Designing a minibinder against a Hymenobacter STAS/SEC14 domain-containing protein

The target is a STAS/SEC14 domain-containing protein from an unclassified Hymenobacter.

Target sequence: MEELRCLLNSPGLRVSYDVPNSWLYAQWRGTHDAASIKMHADGIATCLAAQPCSKILSDHSELTSSWYGMAPWISGHYFDRLATLGVAYFAWVHTAGYHDRVTIERACFLLDCPVVAIFSDVASAYDWLQRCPGKNSRLGWAQQKASPIA

Starting binder: MRLSLAELVLRLAEAAEAGDDENIEELFYELAERVSKRSPDDPRARAIKAFLRRFQRIFGDDGAAAFSEADLREFRDFAERLSR

Co-folded model of the target and the binder:
């Protein structure tokens, strides 16, 4: 049984729908310039339109180039677009470089939605996303709001 | 001694006029960090946040070269209003 359903597969990006978890798994690979990043982000938006979900695991660990300098576009265009398409939680697995962490943190300073968390490995991002509220189901949302009594 | 938010916005507008991308980025991210720590109910911080998001959308295309003369005038005008 396929647990990951492939939605997009190119040399620079593989996007899969994680069926048990109901989220997108985006695996960025190789070398990208700004134009390539923007083109592949359009691909992710297309995947979200075809398979709506509120969570993305964005895995940058296989990149051989940096998104350094992209923070204004990430926060001003990319995250706004994802939020409009229904994304509430975004787990960002980085390549561990100083410039990558700075870019991510800068992209997030002014961000209201989605909620972004930064990880150094896929397993930690996966666990965090599982703890996030589901696809905004009424049952899941209601239970979550009732929980913080203690 | 740290500059006020209004002083930083004025310096950001001046850096934009000078086309000094490195200085723009330093000032922008100091402002963004400080605004991100303010109460969401603070109307001054909200106005600055909205300004910074508009600034970032234009700057993200091609740095300071993307700013029109009208953009630069808008930035200066906003900075001056904050200083009052």
């Amino acid at each position: 049984m396929e647990e990951l359903r492939c939605l997009l597969n190119s040399p620079g990006l593989r996007v899969s729908y994680d069926v048990p978890n109901s989220w997108l798994y985006a695996q960025w690979r190789g070398t990208h310039d700004a134009a390539s990043i923007k083109m592949h982000a359009d691909g992710i938006a297309t995947c979200l339109a075809a398979q709506p979900c509120s969570k993305i695991l964005s895995d940058h660990s296989e990149l051989t180039s940096s998104w350094y300098g992209m923070a204004p576009w990430i926060s001003g265009h990319y995250f706004d677009r994802l939020a409009t398409l229904g994304v509430a939680y975004f787990a960002w697995v980085h390549t561990a470089g100083y410039h990558d962490r700075v870019t991510i943190e800068r992209a997030c300073f002014l961000l209201d939605c989605p909620v972004v968390a930064i990880f150094s490995d896929v397993a930690s991002a996966y666990d965090w996303l599982q703890r996030c509220p589901g696809k905004n189901s009424r049952l899941g949302w209601a239970q979550q709001k009732a929980s913080p009594i203690a | 001694m740290r500059l006020s938010l209004a002083e930083l916005v004025l310096r950001l507008a001046e850096a934009a006029e000078a086309g000094d991308d490195e200085n723009i980025e330093e000032l922008f991210y100091e402002l963004a960090e400080r605004v991100s720590k303010r109460s969401p109910d603070d109307p001054r911080a909200r106005a600055i946040k909205a300004f910074l998001r508009r600034f970032q959308r234009i700057f993200g295309d091609d740095g300071a070269a993307a700013f029109s003369e009208a953009d630069l005038r808008e930035f200066r005008d906003f900075a001056e209003r904050l200083s009052r």

Every structure and binding outcome here is a computed prediction, and none has been measured.

1. The first variant combines Y29N, R57K and G60S. Binder Y29 rests against target R106, while R57 grazes target G76 and H77, and G60 grazes target P72. The variant underperforms the starting design in silico and has no reliable docked position. Losing the aromatic ring may hurt, but the three effects cannot be separated.

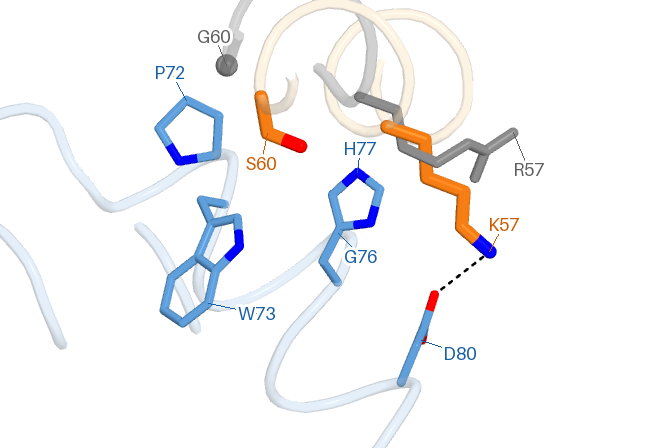
R57K and G60S near target P72, G76 and H77, with old side chains gray, new ones orange and target residues blue. The close-ups each come from a single predicted structure, whose polar contacts are dashed; some don't hold up in repeat predictions, and the text doesn't count them.

2. Y29F removes only the hydroxyl from the ring lying against target R106. Predicted affinity increases, making this the best design so far. F29 now touches target A71 and P72 as well, and these nonpolar neighbors probably suit a ring with no polar group to bury. Binder E26 also gains a salt bridge to target R106.

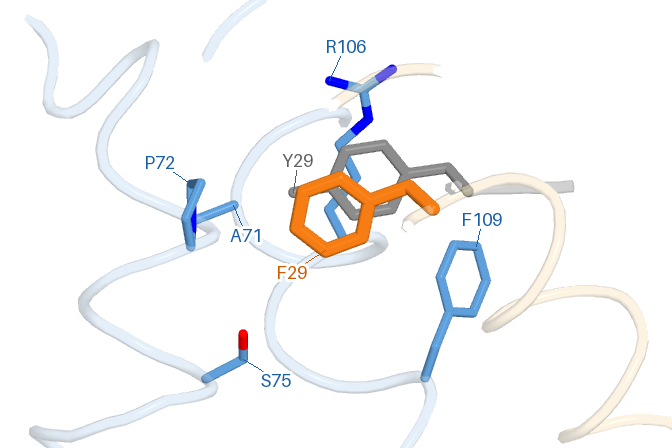
Y29F with target A71, P72 and R106.

3. Next come E33K, L52W, G60E and D61E. Binder E33 lies against target F109, L52 meets target L110, G60 brushes target P72, W73 and H77, and D61 has a backbone hydrogen bond with target K38. The calculation strongly disfavors the variant and cannot place it confidently. Larger side chains at 52 or 60 might crowd the interface.

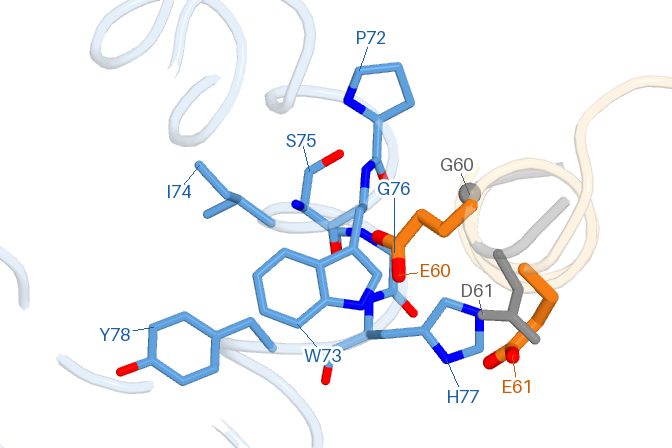
G60E and D61E, overlaid on the earlier design's pose, near target P72, W73 and H77.

4. R53K shortens a helix 3 side chain that forms a salt bridge with target D80 and a hydrogen bond to the target L110 backbone. The modelled interface improves, and the substitution is kept. Lysine retains the hydrogen bond, packs against L110 and pairs with target D112 instead. Its slimmer tip may fit more easily here while still supplying positive charge.

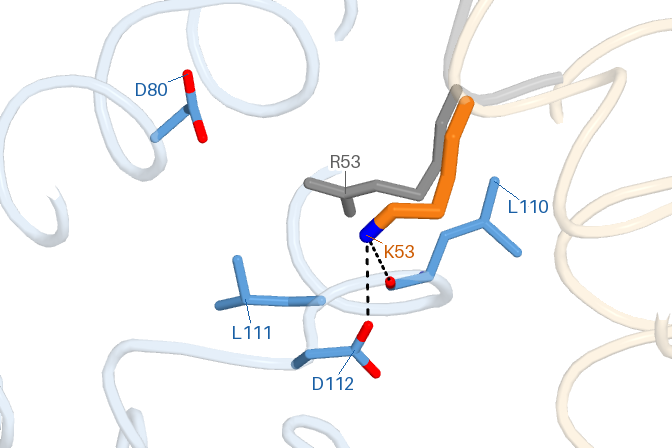
R53K with target D80, L110 and D112.

5. E74H changes a helix 4 residue with no lasting target contact. It is predicted to be neutral and is not kept. Histidine also stays clear of the target, which probably explains the result, although binder K53 loses its hydrogen bond to target L110.

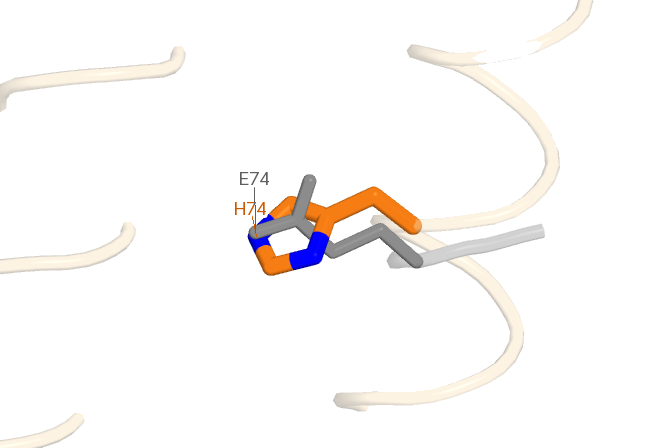
E74H, with no target residue close enough to draw.

6. This variant joins S39D, Q56F and F59L. Binder S39 sits in a loop without a stable contact, Q56 hydrogen-bonds to target S75 and packs against S75 and G76, and F59 rests on target P72. Predicted affinity decreases sharply. With no trustworthy pose to inspect, no single substitution can be blamed.

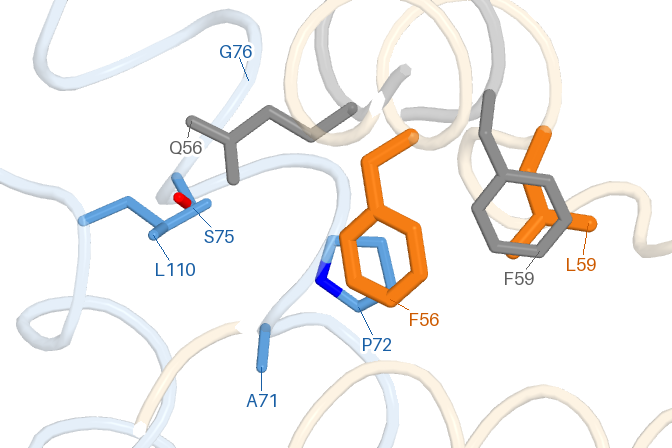
Q56F and F59L near target P72, S75 and G76.

7. S36F, L52I and K53M alter residues that touch target F109, target L110, and both target L110 and D112, respectively. The variant is predicted to be strongly deleterious, and no dependable complex emerges. Methionine cannot make lysine's salt bridge, and a ring at 36 may be too bulky, but neither explanation is tested alone.

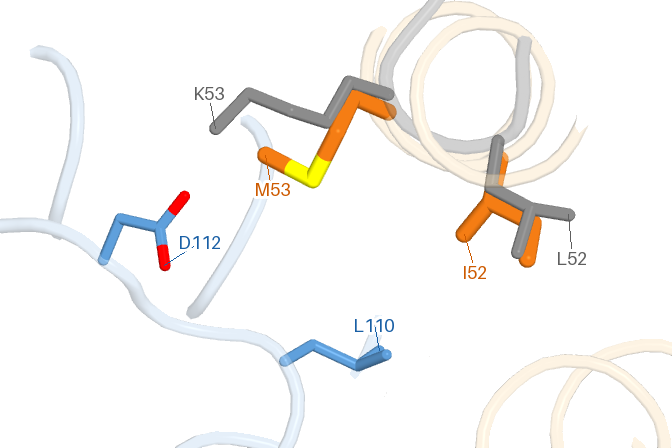
K53M and L52I near target L110 and D112.

8. E33R reverses the charge of a helix 2 residue lying against target F109. The modelled interface deteriorates markedly. Arginine still touches F109, while binder K53 and Q56 lose their hydrogen bonds to the backbones of target L110 and S75. These modest changes do not explain so large a drop.

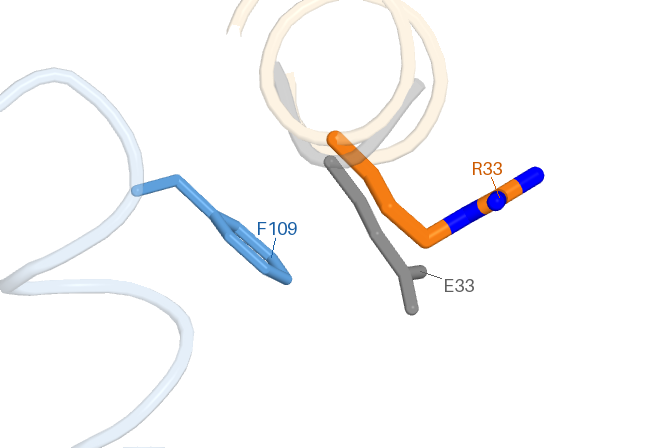
E33R with target F109.

9. E25L, A32L, S36A and K53R come together. Binder E25 touches target P72 and pairs with target R106, A32 and S36 lie against target F109, and A32 and K53 meet target L110. The variant underperforms by a wide margin in silico. All four positions still pack, but neither R53 nor binder K49 bridges to target D112, and binder E33 replaces E26 as a partner of target R106. Leucine at 32 may wedge the surfaces apart, and position 53 reverts to a less favored residue.

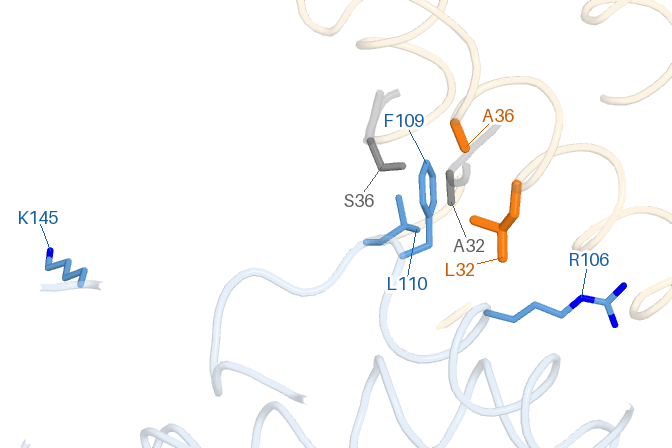
A32L and S36A near target F109 and L110.

10. The next set is E25M, E33R, F59L and D62G. Binder E25 and F59 touch target P72, E25 also pairs with target R106, E33 meets target F109, and D62 has no steady partner. The calculation favors this variant, which becomes the best design so far. M25 covers target G69 and P72, L59 and R33 keep their predecessors' packing, and binder R57 engages target G76 and H77. Nonpolar coverage of the proline may help, though no substitution earns sole credit. E33R was strongly disfavored alone, so its effect appears to depend on context.

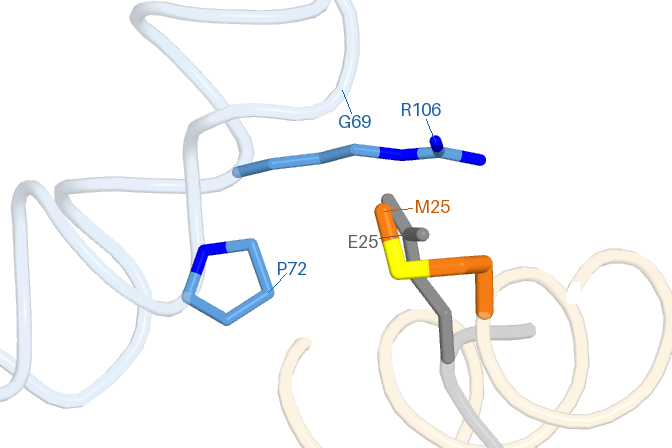
E25M with target G69, P72 and R106.

11. R11E, F28A and Q56F follow. Binder R11 has no regular target contact, F28 packs against target L110, and Q56 touches target P72 and hydrogen-bonds to target S75. Predicted affinity increases, and all three are carried forward. A28 loses contact, F56 spans target P72, S75 and L110, binder V35 reaches L110, and binder K53 switches from target D112 to D80. Trimming residue 28 may make room for the new ring, which would fit Q56F faring poorly in variant 6, where F28 remained.

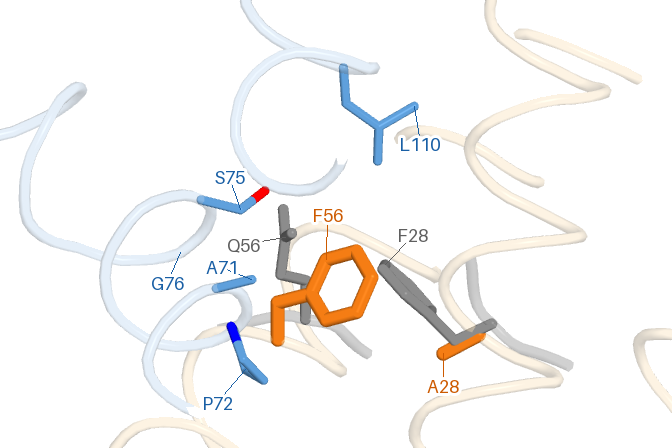
Q56F and F28A near target P72, S75 and L110.

12. R33F, F56K and D61A replace, respectively, a contact with target F109, the ring spanning target P72, S75 and L110, and a hydrogen bond to target H77. The modelled interface deteriorates badly and the binder shifts. F33 and A61 hold no steady contacts, K56 hydrogen-bonds to the target F109 and L110 backbones, and binder F29 leaves target A71 and P72. Putting a charge into a nonpolar cluster is one plausible cause.

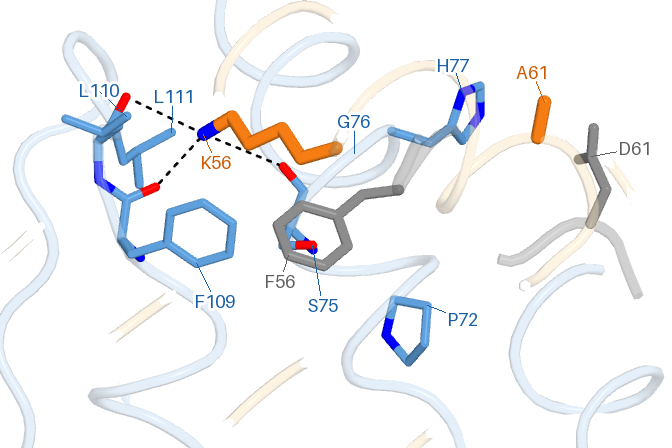
F56K and D61A near target P72, H77, F109 and L110.

13. E26D shortens the acid paired with target R106. Predicted affinity is essentially unchanged, so E26 stays. Aspartate forms the same salt bridge, suggesting that either length delivers the charge.

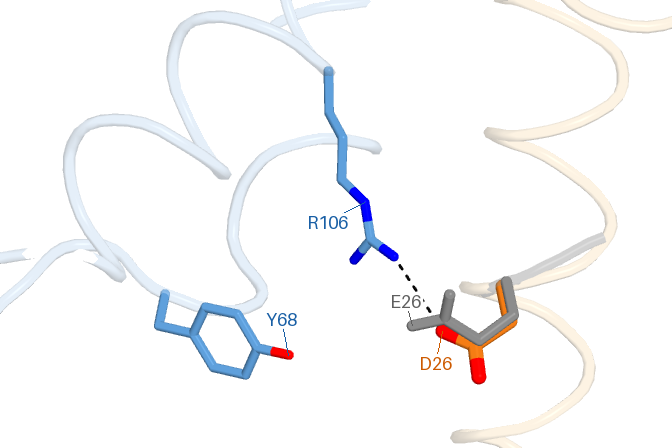
E26D with target Y68 and R106.

14. M25N, K49W and R57N are combined. Binder M25 covers target G69 and P72, K49 touches target L110 and pairs with D112, and R57 packs and hydrogen-bonds with target G76 and H77. The calculation heavily disfavors the variant and finds no convincing pose. Shorter side chains at 25 and 57 may fall short of their partners, and tryptophan cannot form a salt bridge, so any of the three could contribute.

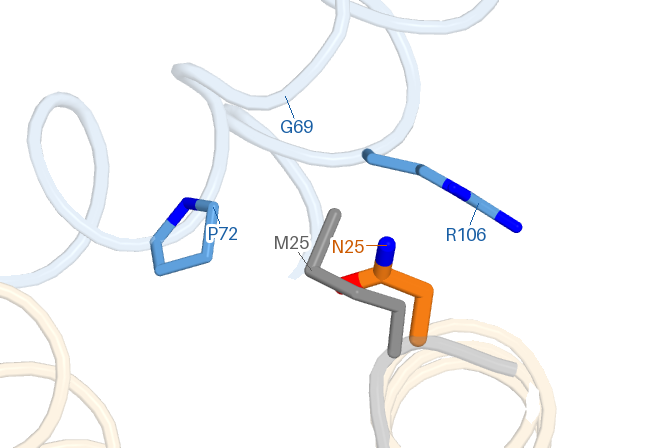
M25N, overlaid on the earlier design's pose, near target G69, P72 and R106.

15. F56E puts an acid in place of the ring touching target P72, S75 and L110. Predicted affinity decreases steeply. E56 still meets P72 and pairs with target R106, but binder E26 loses that partner and binder F29 leaves target A71 and P72. This single substitution suggests that nonpolar packing here is worth more than a salt bridge.

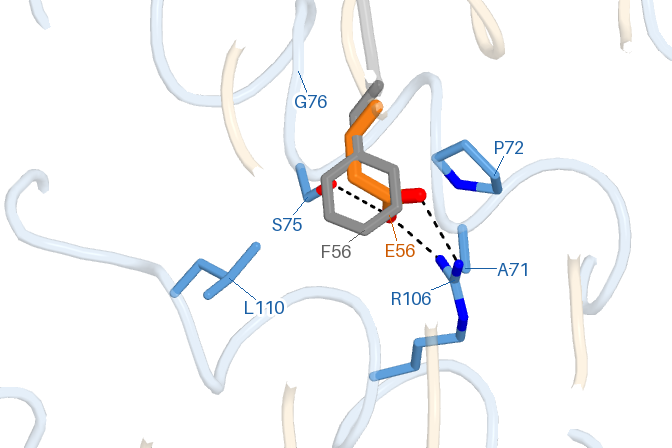
F56E with target P72, S75, R106 and L110.

16. L27V, F78V and R84Q alter binder residues without persistent target contacts. The variant performs about as well in silico and is set aside. The replacements also stay off the interface, and the lost contact between binder V35 and target L110 seems to cost little.

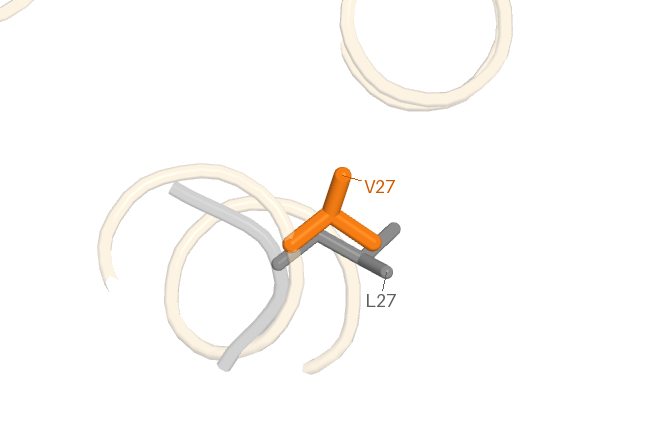
L27V, with no target residue within drawing range.

17. S4T adds a methyl group to a loop residue that does not engage the target. The calculation is indifferent, and S4 remains. Threonine makes no steady contact either, the likely reason.

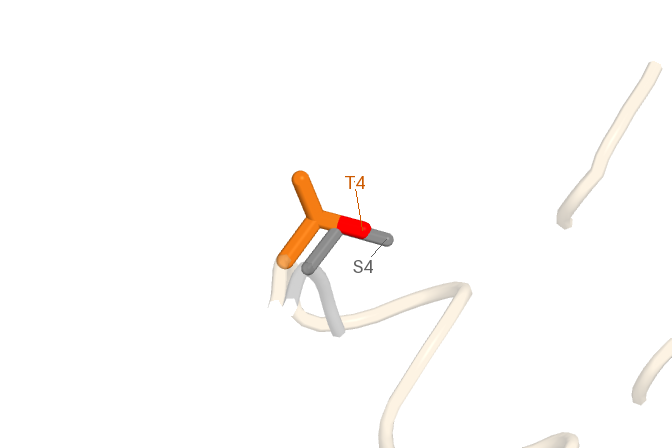
S4T, with no target residue near enough to show.

18. A65E adds a charge at a loop position with no target partner. It is predicted to be neutral and is not adopted. The glutamate finds nothing to pair with on the target.

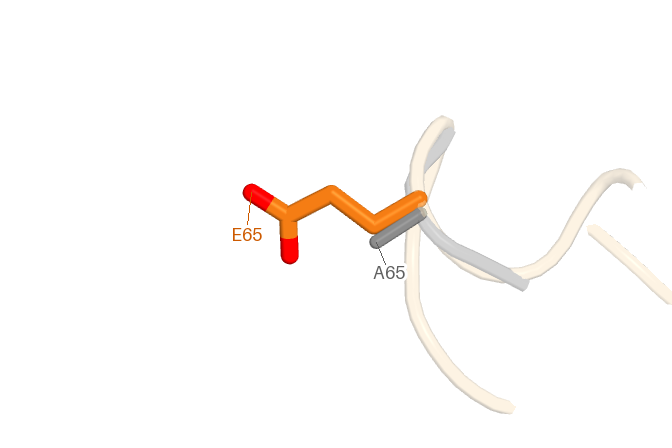
A65E, with no target residue close enough to appear.

19. G60S adds a side chain where the binder backbone hydrogen-bonds to target K38. The modelled interface is about as good as before, so G60 stays. Serine keeps that bond and touches target W73, perhaps offsetting the contacts lost between binder V35 and target L110 and between binder R57 and target H77.

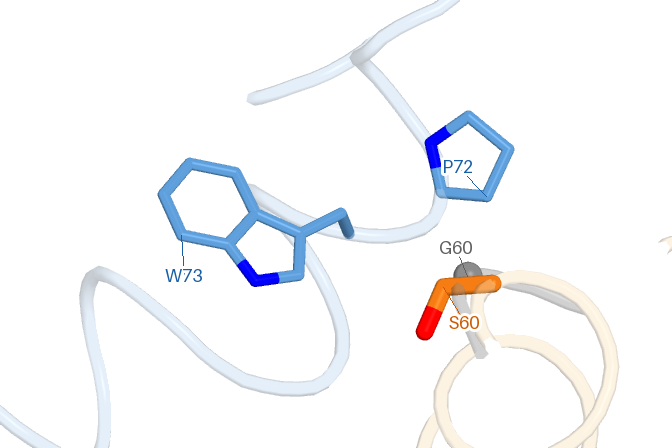
G60S with target P72 and W73.

The best design overall is variant 11, which has a confidently predicted interface and far outperforms the starting design in silico. It carries R11E, E25M, F28A, Y29F, E33R, R53K, Q56F, F59L and D62G.

Final binder: MRLSLAELVLELAEAAEAGDDENIMELAFELARRVSKRSPDDPRARAIKAFLKRFFRILGDGGAAAFSEADLREFRDFAERLSR

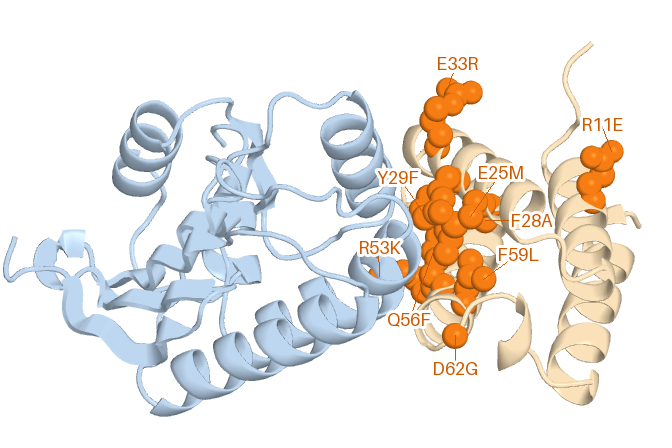
The final complex, with the target pale blue, the binder pale orange and side chains that differ from the start as orange spheres.

The predictions favor a binder whose helices 2 and 3 cover target P72, F109 and L110 with largely nonpolar surface. Phenylalanines at binder positions 29 and 56 have the clearest support from single substitutions. M25 and L59 complete the cover over target P72, while A32, R33, V35, S36 and L52 line target F109 and L110. A small residue at 28 may be needed to accommodate F56.

Around this patch, the favored designs supply complementary polar groups: either acid at binder position 26 for target R106, lysines at 49 and 53 for target D112 and D80, and hydrogen bonds from binder R57 and D61 to target G76 and H77. Glycine or serine is tolerated at 60.

The calculations argue against a charge at binder position 56 and against introducing R33 alone. More tentatively, since these were tried only in combinations, they disfavor extra bulk at 32, 36 and 52, loss of positive charge at 49 and 53, and asparagine at 25, 29 or 57. Variants that change only residues away from the interface make little predicted difference.